Client: My target is an Arf-GAP domain-containing protein from Filibacter tadaridae: MVPISIEAFVNKHCKNNPGENPNQLRKNLKQVVKDKKNGETCHNCGQEIWAIGSAVAYQGCFSCLTGEADSSGDYEISEVCWS

My starting design is a 94-residue minibinder: EILFEEEFTEGGYTILREVIEKDGEIYTYLEIKDKNGNLLYEILYDKDEDKAYIKDYKTGKSYELSEKLQIQLIIANQNNHRAIVKLIRRLEKQ

The two are predicted to dock like this:
Amino acid sequence: MVPISIEAFVNKHCKNNPGENPNQLRKNLKQVVKDKKNGETCHNCGQEIWAIGSAVAYQGCFSCLTGEADSSGDYEISEVCWS
Amino acid sequence: EILFEEEFTEGGYTILREVIEKDGEIYTYLEIKDKNGNLLYEILYDKDEDKAYIKDYKTGKSYELSEKLQIQLIIANQNNHRAIVKLIRRLEKQ
């Protein structure tokens, strides 16, 4: 996965999605990052959560949220982006 | 009114993505074509309803997509066009 800061992602997301609430997204991302650091896992399968997807959907791993196993080239919040 | 629009080619698909405002409501529209220019799918995400609808031109069927938040997430994370291509590949495998 490719690391990105919370603020950089919020700005990028809201530029490409006019009408989204940046303050709500930032709040959700901070909460999910905290939960991931605390060892919380995907509600569907128990694997490592994908913070970006979980902030806009449900608490899930990359595979459950996207249906794909390959996460190369996809973003994750830098504080919880483990290589 | 079209608030944001892009067209890109990725993974053998040509994809038009639009964010549209109509009557105070926000929609995200995807038009997906194959490498030959054949229309495969049209997807409309209604942000206010939080639902996504698809027309599958291979089967002629129209239906509401399951796991609506996954579609929103993939479309919203368009800083990586590969997420949209991954969605399309999943649609073709169902």

What does the site look like?

Consultant: The binder's strands meet a target loop: L3, F4 and V19 gather around the target's P18, and R17 hydrogen-bonds to its N16 backbone and N17. Binder K47 pairs with target E20. Elsewhere, binder N80, R82 and K86 engage an acidic target loop running from E68 to D74. All structures here, and all verdicts on binding, are computed rather than measured.

Client: Should I prioritize V19T with I75A and N80T when choosing which binders to make?

Consultant: No, predicted binding falls. Originally V19 rests against target P18 and N80 hydrogen-bonds to target D74, while I75 has no consistent partner. The variant has no reliable placement on the target, so I can't say which change is responsible.

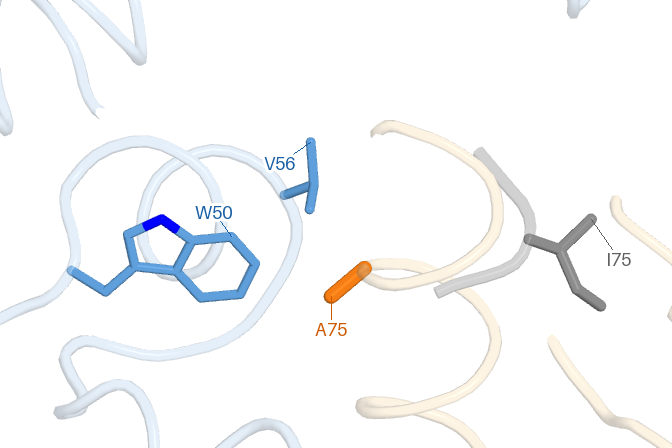
I75A near target W50 and V56, with the variant overlaid on the earlier pose, the old side chain gray, the new one orange and target residues blue. Each close-up shows one of several predicted models, with close polar atoms joined by dashes; only those that persist from model to model count as bonds in the text.

Client: True or false: K47Q, N79M and N80M together would favor binding.

Consultant: False; they are predicted to disfavor it, and no dependable complex emerges. N79 only grazes target F9, K12 and N16, but K47 has a salt bridge to target E20 and N80 a hydrogen bond to target D74. Removing that charge and that donor plausibly hurts.

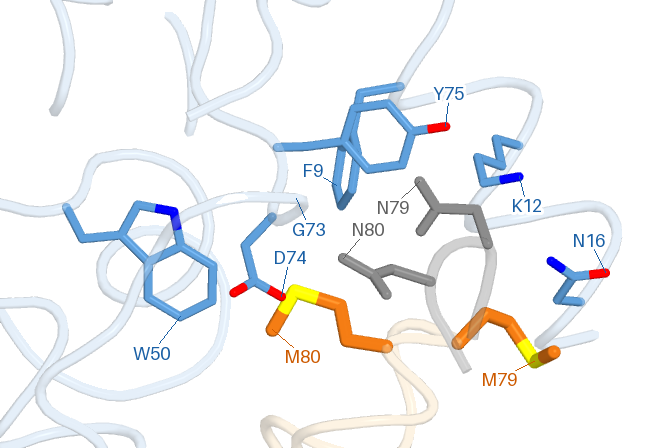
N80M and N79M beside target F9, K12, W50, D74 and Y75.

Client: Would I26Y make the binder better?

Consultant: Probably not; predicted binding looks about the same. On the third strand, I26 brushes target P18, whereas tyrosine lies against target G19. Glycine offers a ring little surface, which may be why the new contact adds so little.

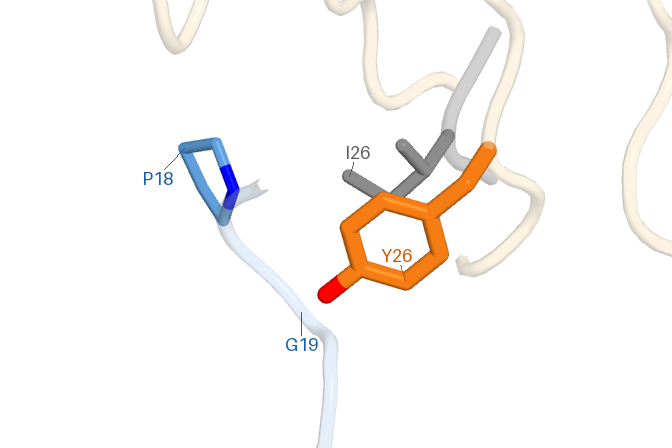
I26Y next to target P18 and G19.

Client: Does N79I improve binding, or is it a liability?

Consultant: Neither; it is modelled as neutral. This loop residue trades glancing contacts for the target's nonpolar W50, I52 and V56, and binder Q78 gains a backbone hydrogen bond to target N17. That looks like suitable chemistry, so the contacts don't explain the lack of gain.

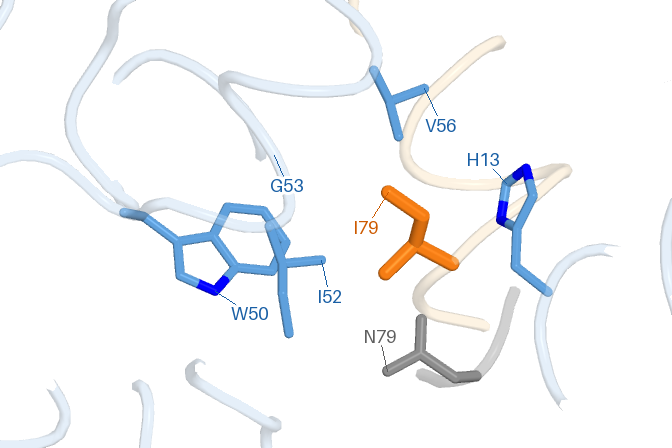
N79I near target W50, I52 and V56, with the old binder overlaid on the new pose.

Client: Suppose V19R were introduced. What would happen to binding?

Consultant: It is expected to weaken. Valine on the second strand gives target P18 a compact, nonpolar partner. With arginine there is no convincing bound arrangement, perhaps because a long, charged side chain fits poorly against the proline ring.

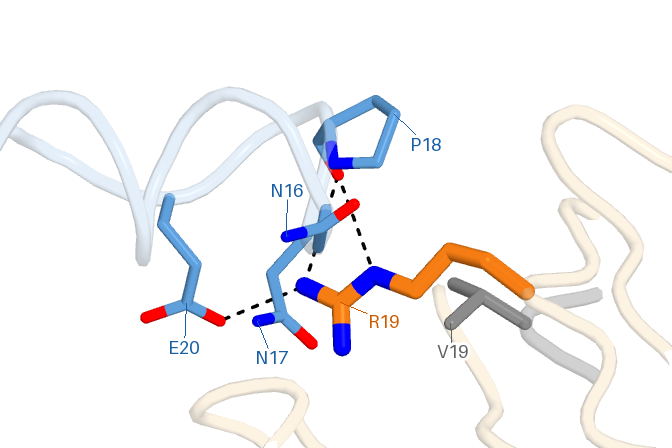
V19R beside target N16, N17, P18 and E20.

Client: What do E67R, Q70Y and I75D do to affinity?

Consultant: They lower predicted affinity and leave the binder's placement uncertain. None of these first-helix residues has a steady target contact beforehand, so lost contacts don't explain it. Aspartate at 75 might put a charge near nonpolar surface, but that change isn't isolated.

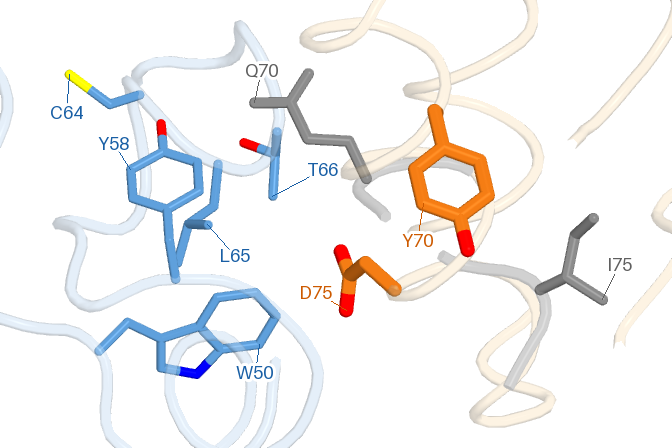
I75D and Q70Y near target W50, Y58 and L65, with the variant overlaid on the earlier pose.

Client: Should I prioritize L3F with V19A and N80L?

Consultant: No, computed binding falls, with no trustworthy pose. L3 and V19 both touch target P18, and enlarging one while shrinking the other may spoil that fit. Leucine also cannot keep N80's hydrogen bond to target D74. Any of these could matter.

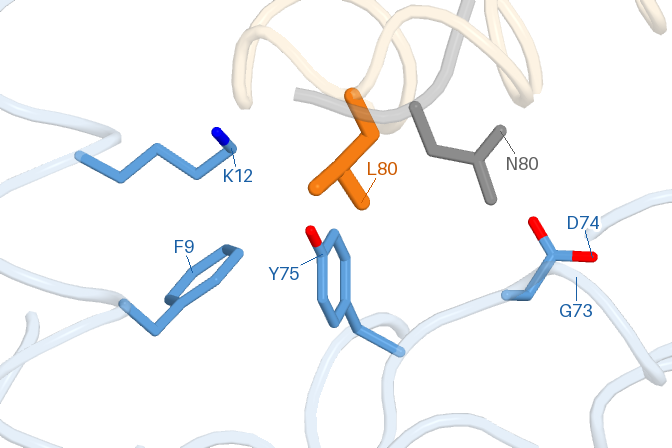
N80L among target F9, K12, G73, D74 and Y75.

Client: True or false: Q70N would favor binding.

Consultant: False; predicted binding is essentially unaffected. Neither amide makes a lasting target contact from this first-helix position, so shortening it presumably matters little. The starting design remains the current lead.

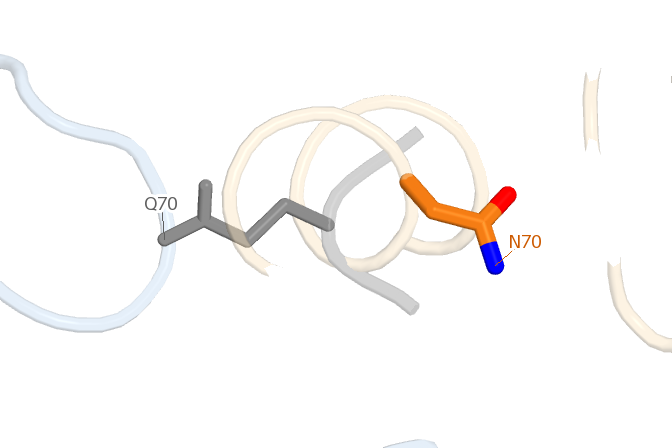
Q70N with the old binder overlaid on the new pose and no target residue close enough to draw.

Client: Would F4Q, A76S and K86M make the binder better?

Consultant: Probably not; the prediction looks worse, and the binding geometry is unresolved. A76 has no regular partner, but F4 covers target N16 and P18. K86 lies along target E68, hydrogen-bonds to the D70 backbone and forms a salt bridge with D74. Losing the ring or the charge could each be costly.

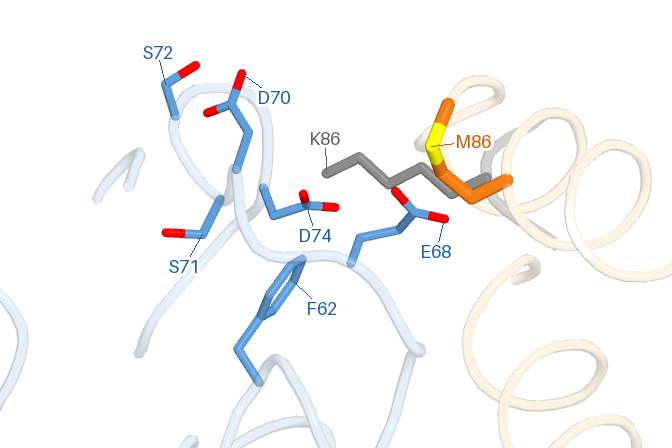
K86M near target F62, E68, D70 and D74.

Client: Does A83Q improve binding, or is it a liability?

Consultant: It improves predicted binding. Alanine on the second helix makes no steady contact, whereas glutamine reaches target T66 and hydrogen-bonds to target D74. Binder R90 also settles against target E68. A longer side chain with a donor at its tip seems to suit this acidic loop. A83Q is carried forward in the current lead.

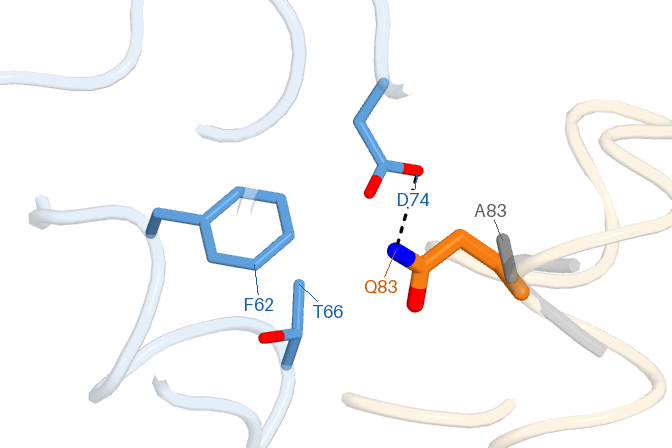
A83Q beside target F62, T66 and D74.

Client: Suppose Q72L were added to that lead. What would happen?

Consultant: Binding is predicted to weaken. Both side chains touch target T66, but nearby contacts shift. Binder K86 loses its hydrogen bond to the target's D70 backbone, and R90 exchanges its T66 backbone bond and E68 packing for contacts with target G67. Glutamine may help keep the binder aligned with this loop.

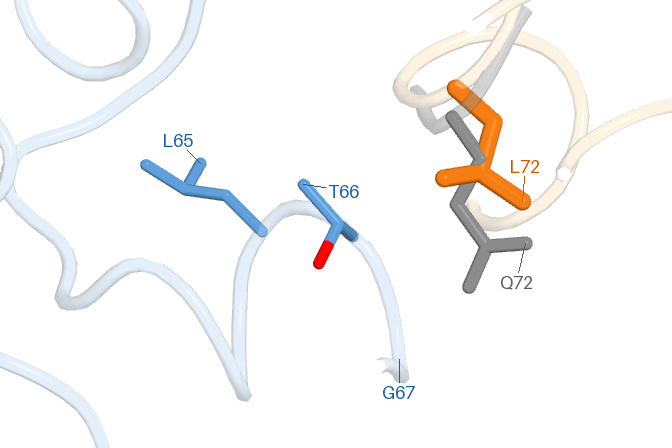
Q72L next to target L65, T66 and G67.

Client: What does F4I do to affinity?

Consultant: It lowers the computed affinity. Isoleucine still meets target N16 and P18, and binder K47 gains packing with target E20. However, binder Q78 loses target H13 and V56, and R90 no longer lies against target E68. A broad, flat ring may seat the strand better than a branched side chain.

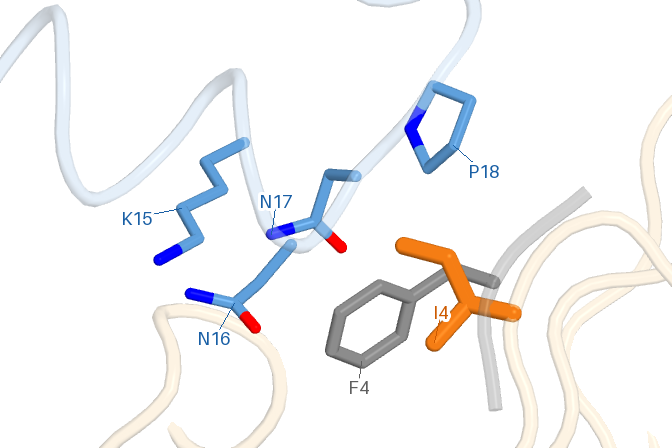
F4I beside target K15, N16, N17 and P18.

Client: Should I prioritize L3E with Q78W and R90S?

Consultant: No, modelled binding falls. Glutamate still touches target P18, and tryptophan adds target F9, L25 and I52 to Q78's partners, H13 and V56. But serine only skims target T66, giving up R90's hydrogen bond there and its salt bridge to target E68, although binder K93 picks up E68. That exchange, or a charge beside the proline, may outweigh the added packing; the tryptophan could also be unhelpful itself.

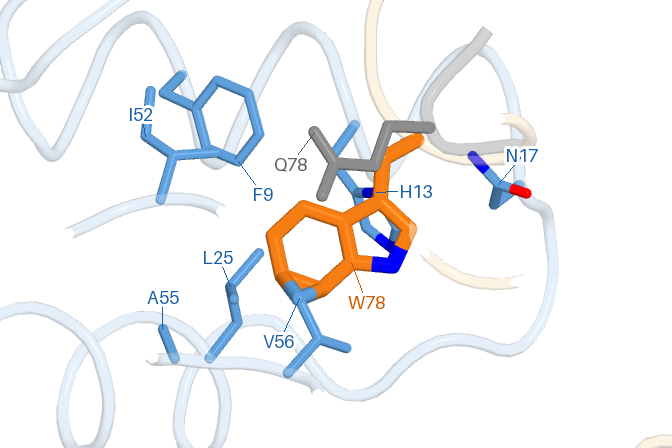
Q78W among target F9, H13, L25, I52 and V56.

Client: True or false: relative to the current lead, V19I would favor binding.

Consultant: False; it is expected to disfavor binding. Contact with target P18 survives, but binder Q78, K86 and R90 lose contacts with target H13, D70 and E68, respectively. Even one extra carbon here may nudge the rest of the interface out of position.

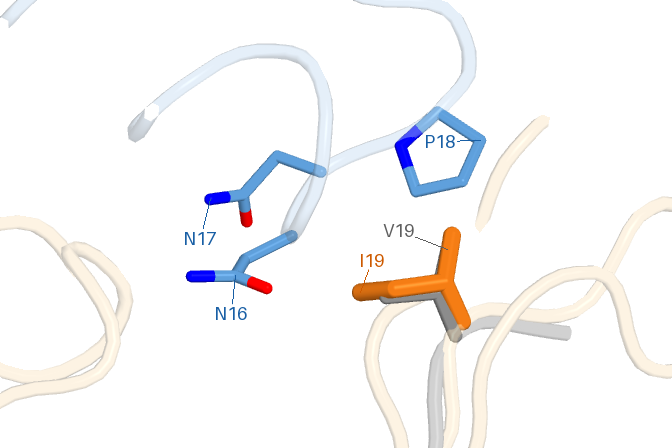
V19I next to target N16, N17 and P18.

Client: Would E5K, N79F and V85S make the binder better?

Consultant: Probably, yes, and by a large predicted margin. Where N79 only grazes target K12, phenylalanine nestles among target I4, F9, K12 and Y75. Binder N80 and R82 gain packing with target Y75 and D74, although Q78's packing and N80's hydrogen bond go. Neither 5 nor 85 has a steady target contact before or after, so a ring joining an aromatic patch is the likeliest explanation, though no variant isolates it. All three changes enter the current lead.

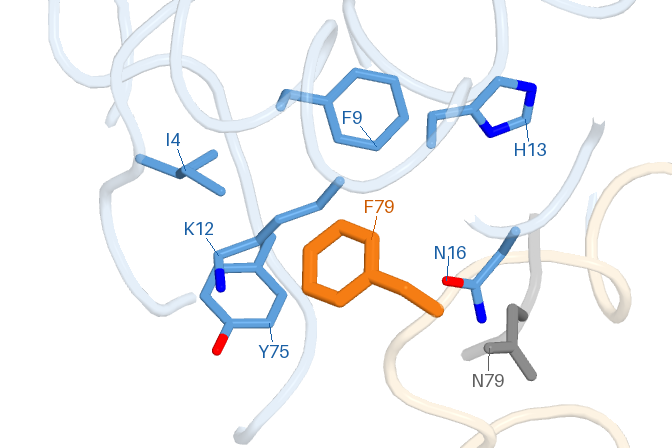
N79F among target I4, F9, K12 and Y75.

Client: Does combining E1G, F4L and Q72L improve binding, or is it a liability?

Consultant: It's a large predicted liability. Position 1 stays clear of the target, and 72 still touches target T66. Leucine at 4 keeps target N16 and P18 but loses K15. Binder I75 also loses target G53, and R90 its bond to the target's T66 backbone. Q72L and another replacement of F4 each hurt alone, so both positions may contribute.

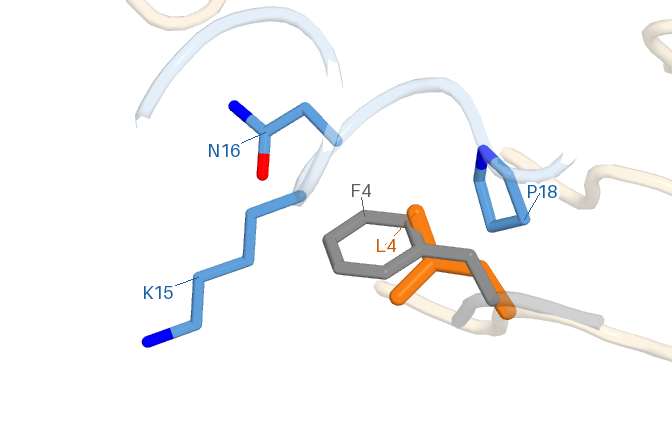
F4L beside target K15, N16 and P18.

Client: Suppose E25K were introduced. What would happen to binding?

Consultant: It is predicted to improve, and the change is kept. Neither residue at this third-strand position steadily touches the target, though binder R90 gains contact with target G67. Direct contacts don't explain the result; a less negative binder might simply suit the acidic parts of the site.

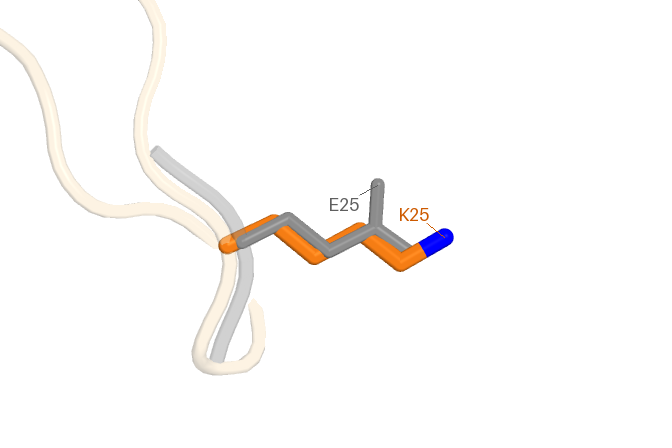
E25K with no target residue close enough to draw.

Client: Which design comes out best overall?

Consultant: The one carrying E5K, E25K, N79F, A83Q and V85S, predicted to bind far better than the start, with a confidently modelled interface: EILFKEEFTEGGYTILREVIEKDGKIYTYLEIKDKNGNLLYEILYDKDEDKAYIKDYKTGKSYELSEKLQIQLIIANQFNHRQISKLIRRLEKQ

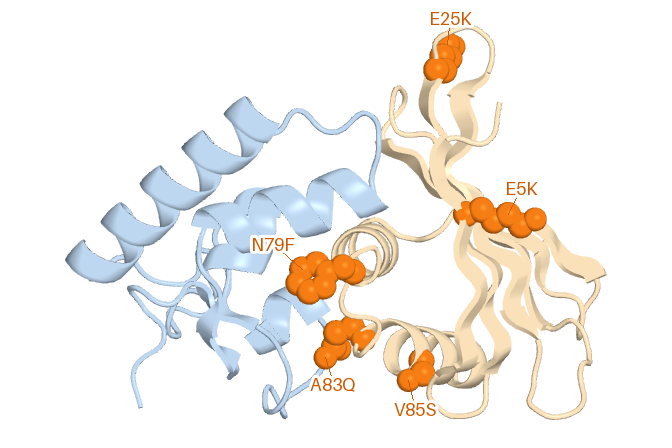
The whole final complex, with the target pale blue, the binder pale orange and side chains that differ from the start as orange spheres.

Client: So what does this target want from a binder?

Consultant: Around target P18, the predictions favor a closely fitted nonpolar cluster of binder L3, F4 and V19, with a ring at 4 and valine's size at 19. Binder E6 and R17 add hydrogen bonds around target N16 and N17, and K47 pairs with target E20.

They also favor nonpolar contact with the target's aromatic residues: binder I71 against Y58, I75 against W50 along with G53 and L65, and probably a ring at binder 79 against target F9, K12 and Y75. Along the acidic loop, they favor long donors and positive charges, with binder R82 and Q83 at target D74, and K86 and R90 at target E68.

They argue against resizing or charging the cluster around the proline, putting leucine at binder 72 and, less certainly because those changes come in groups, removing the positive charges that face target acids. Extra hydrophobic contact alone does not guarantee better predicted binding, so judge each change by what happens across the whole interface.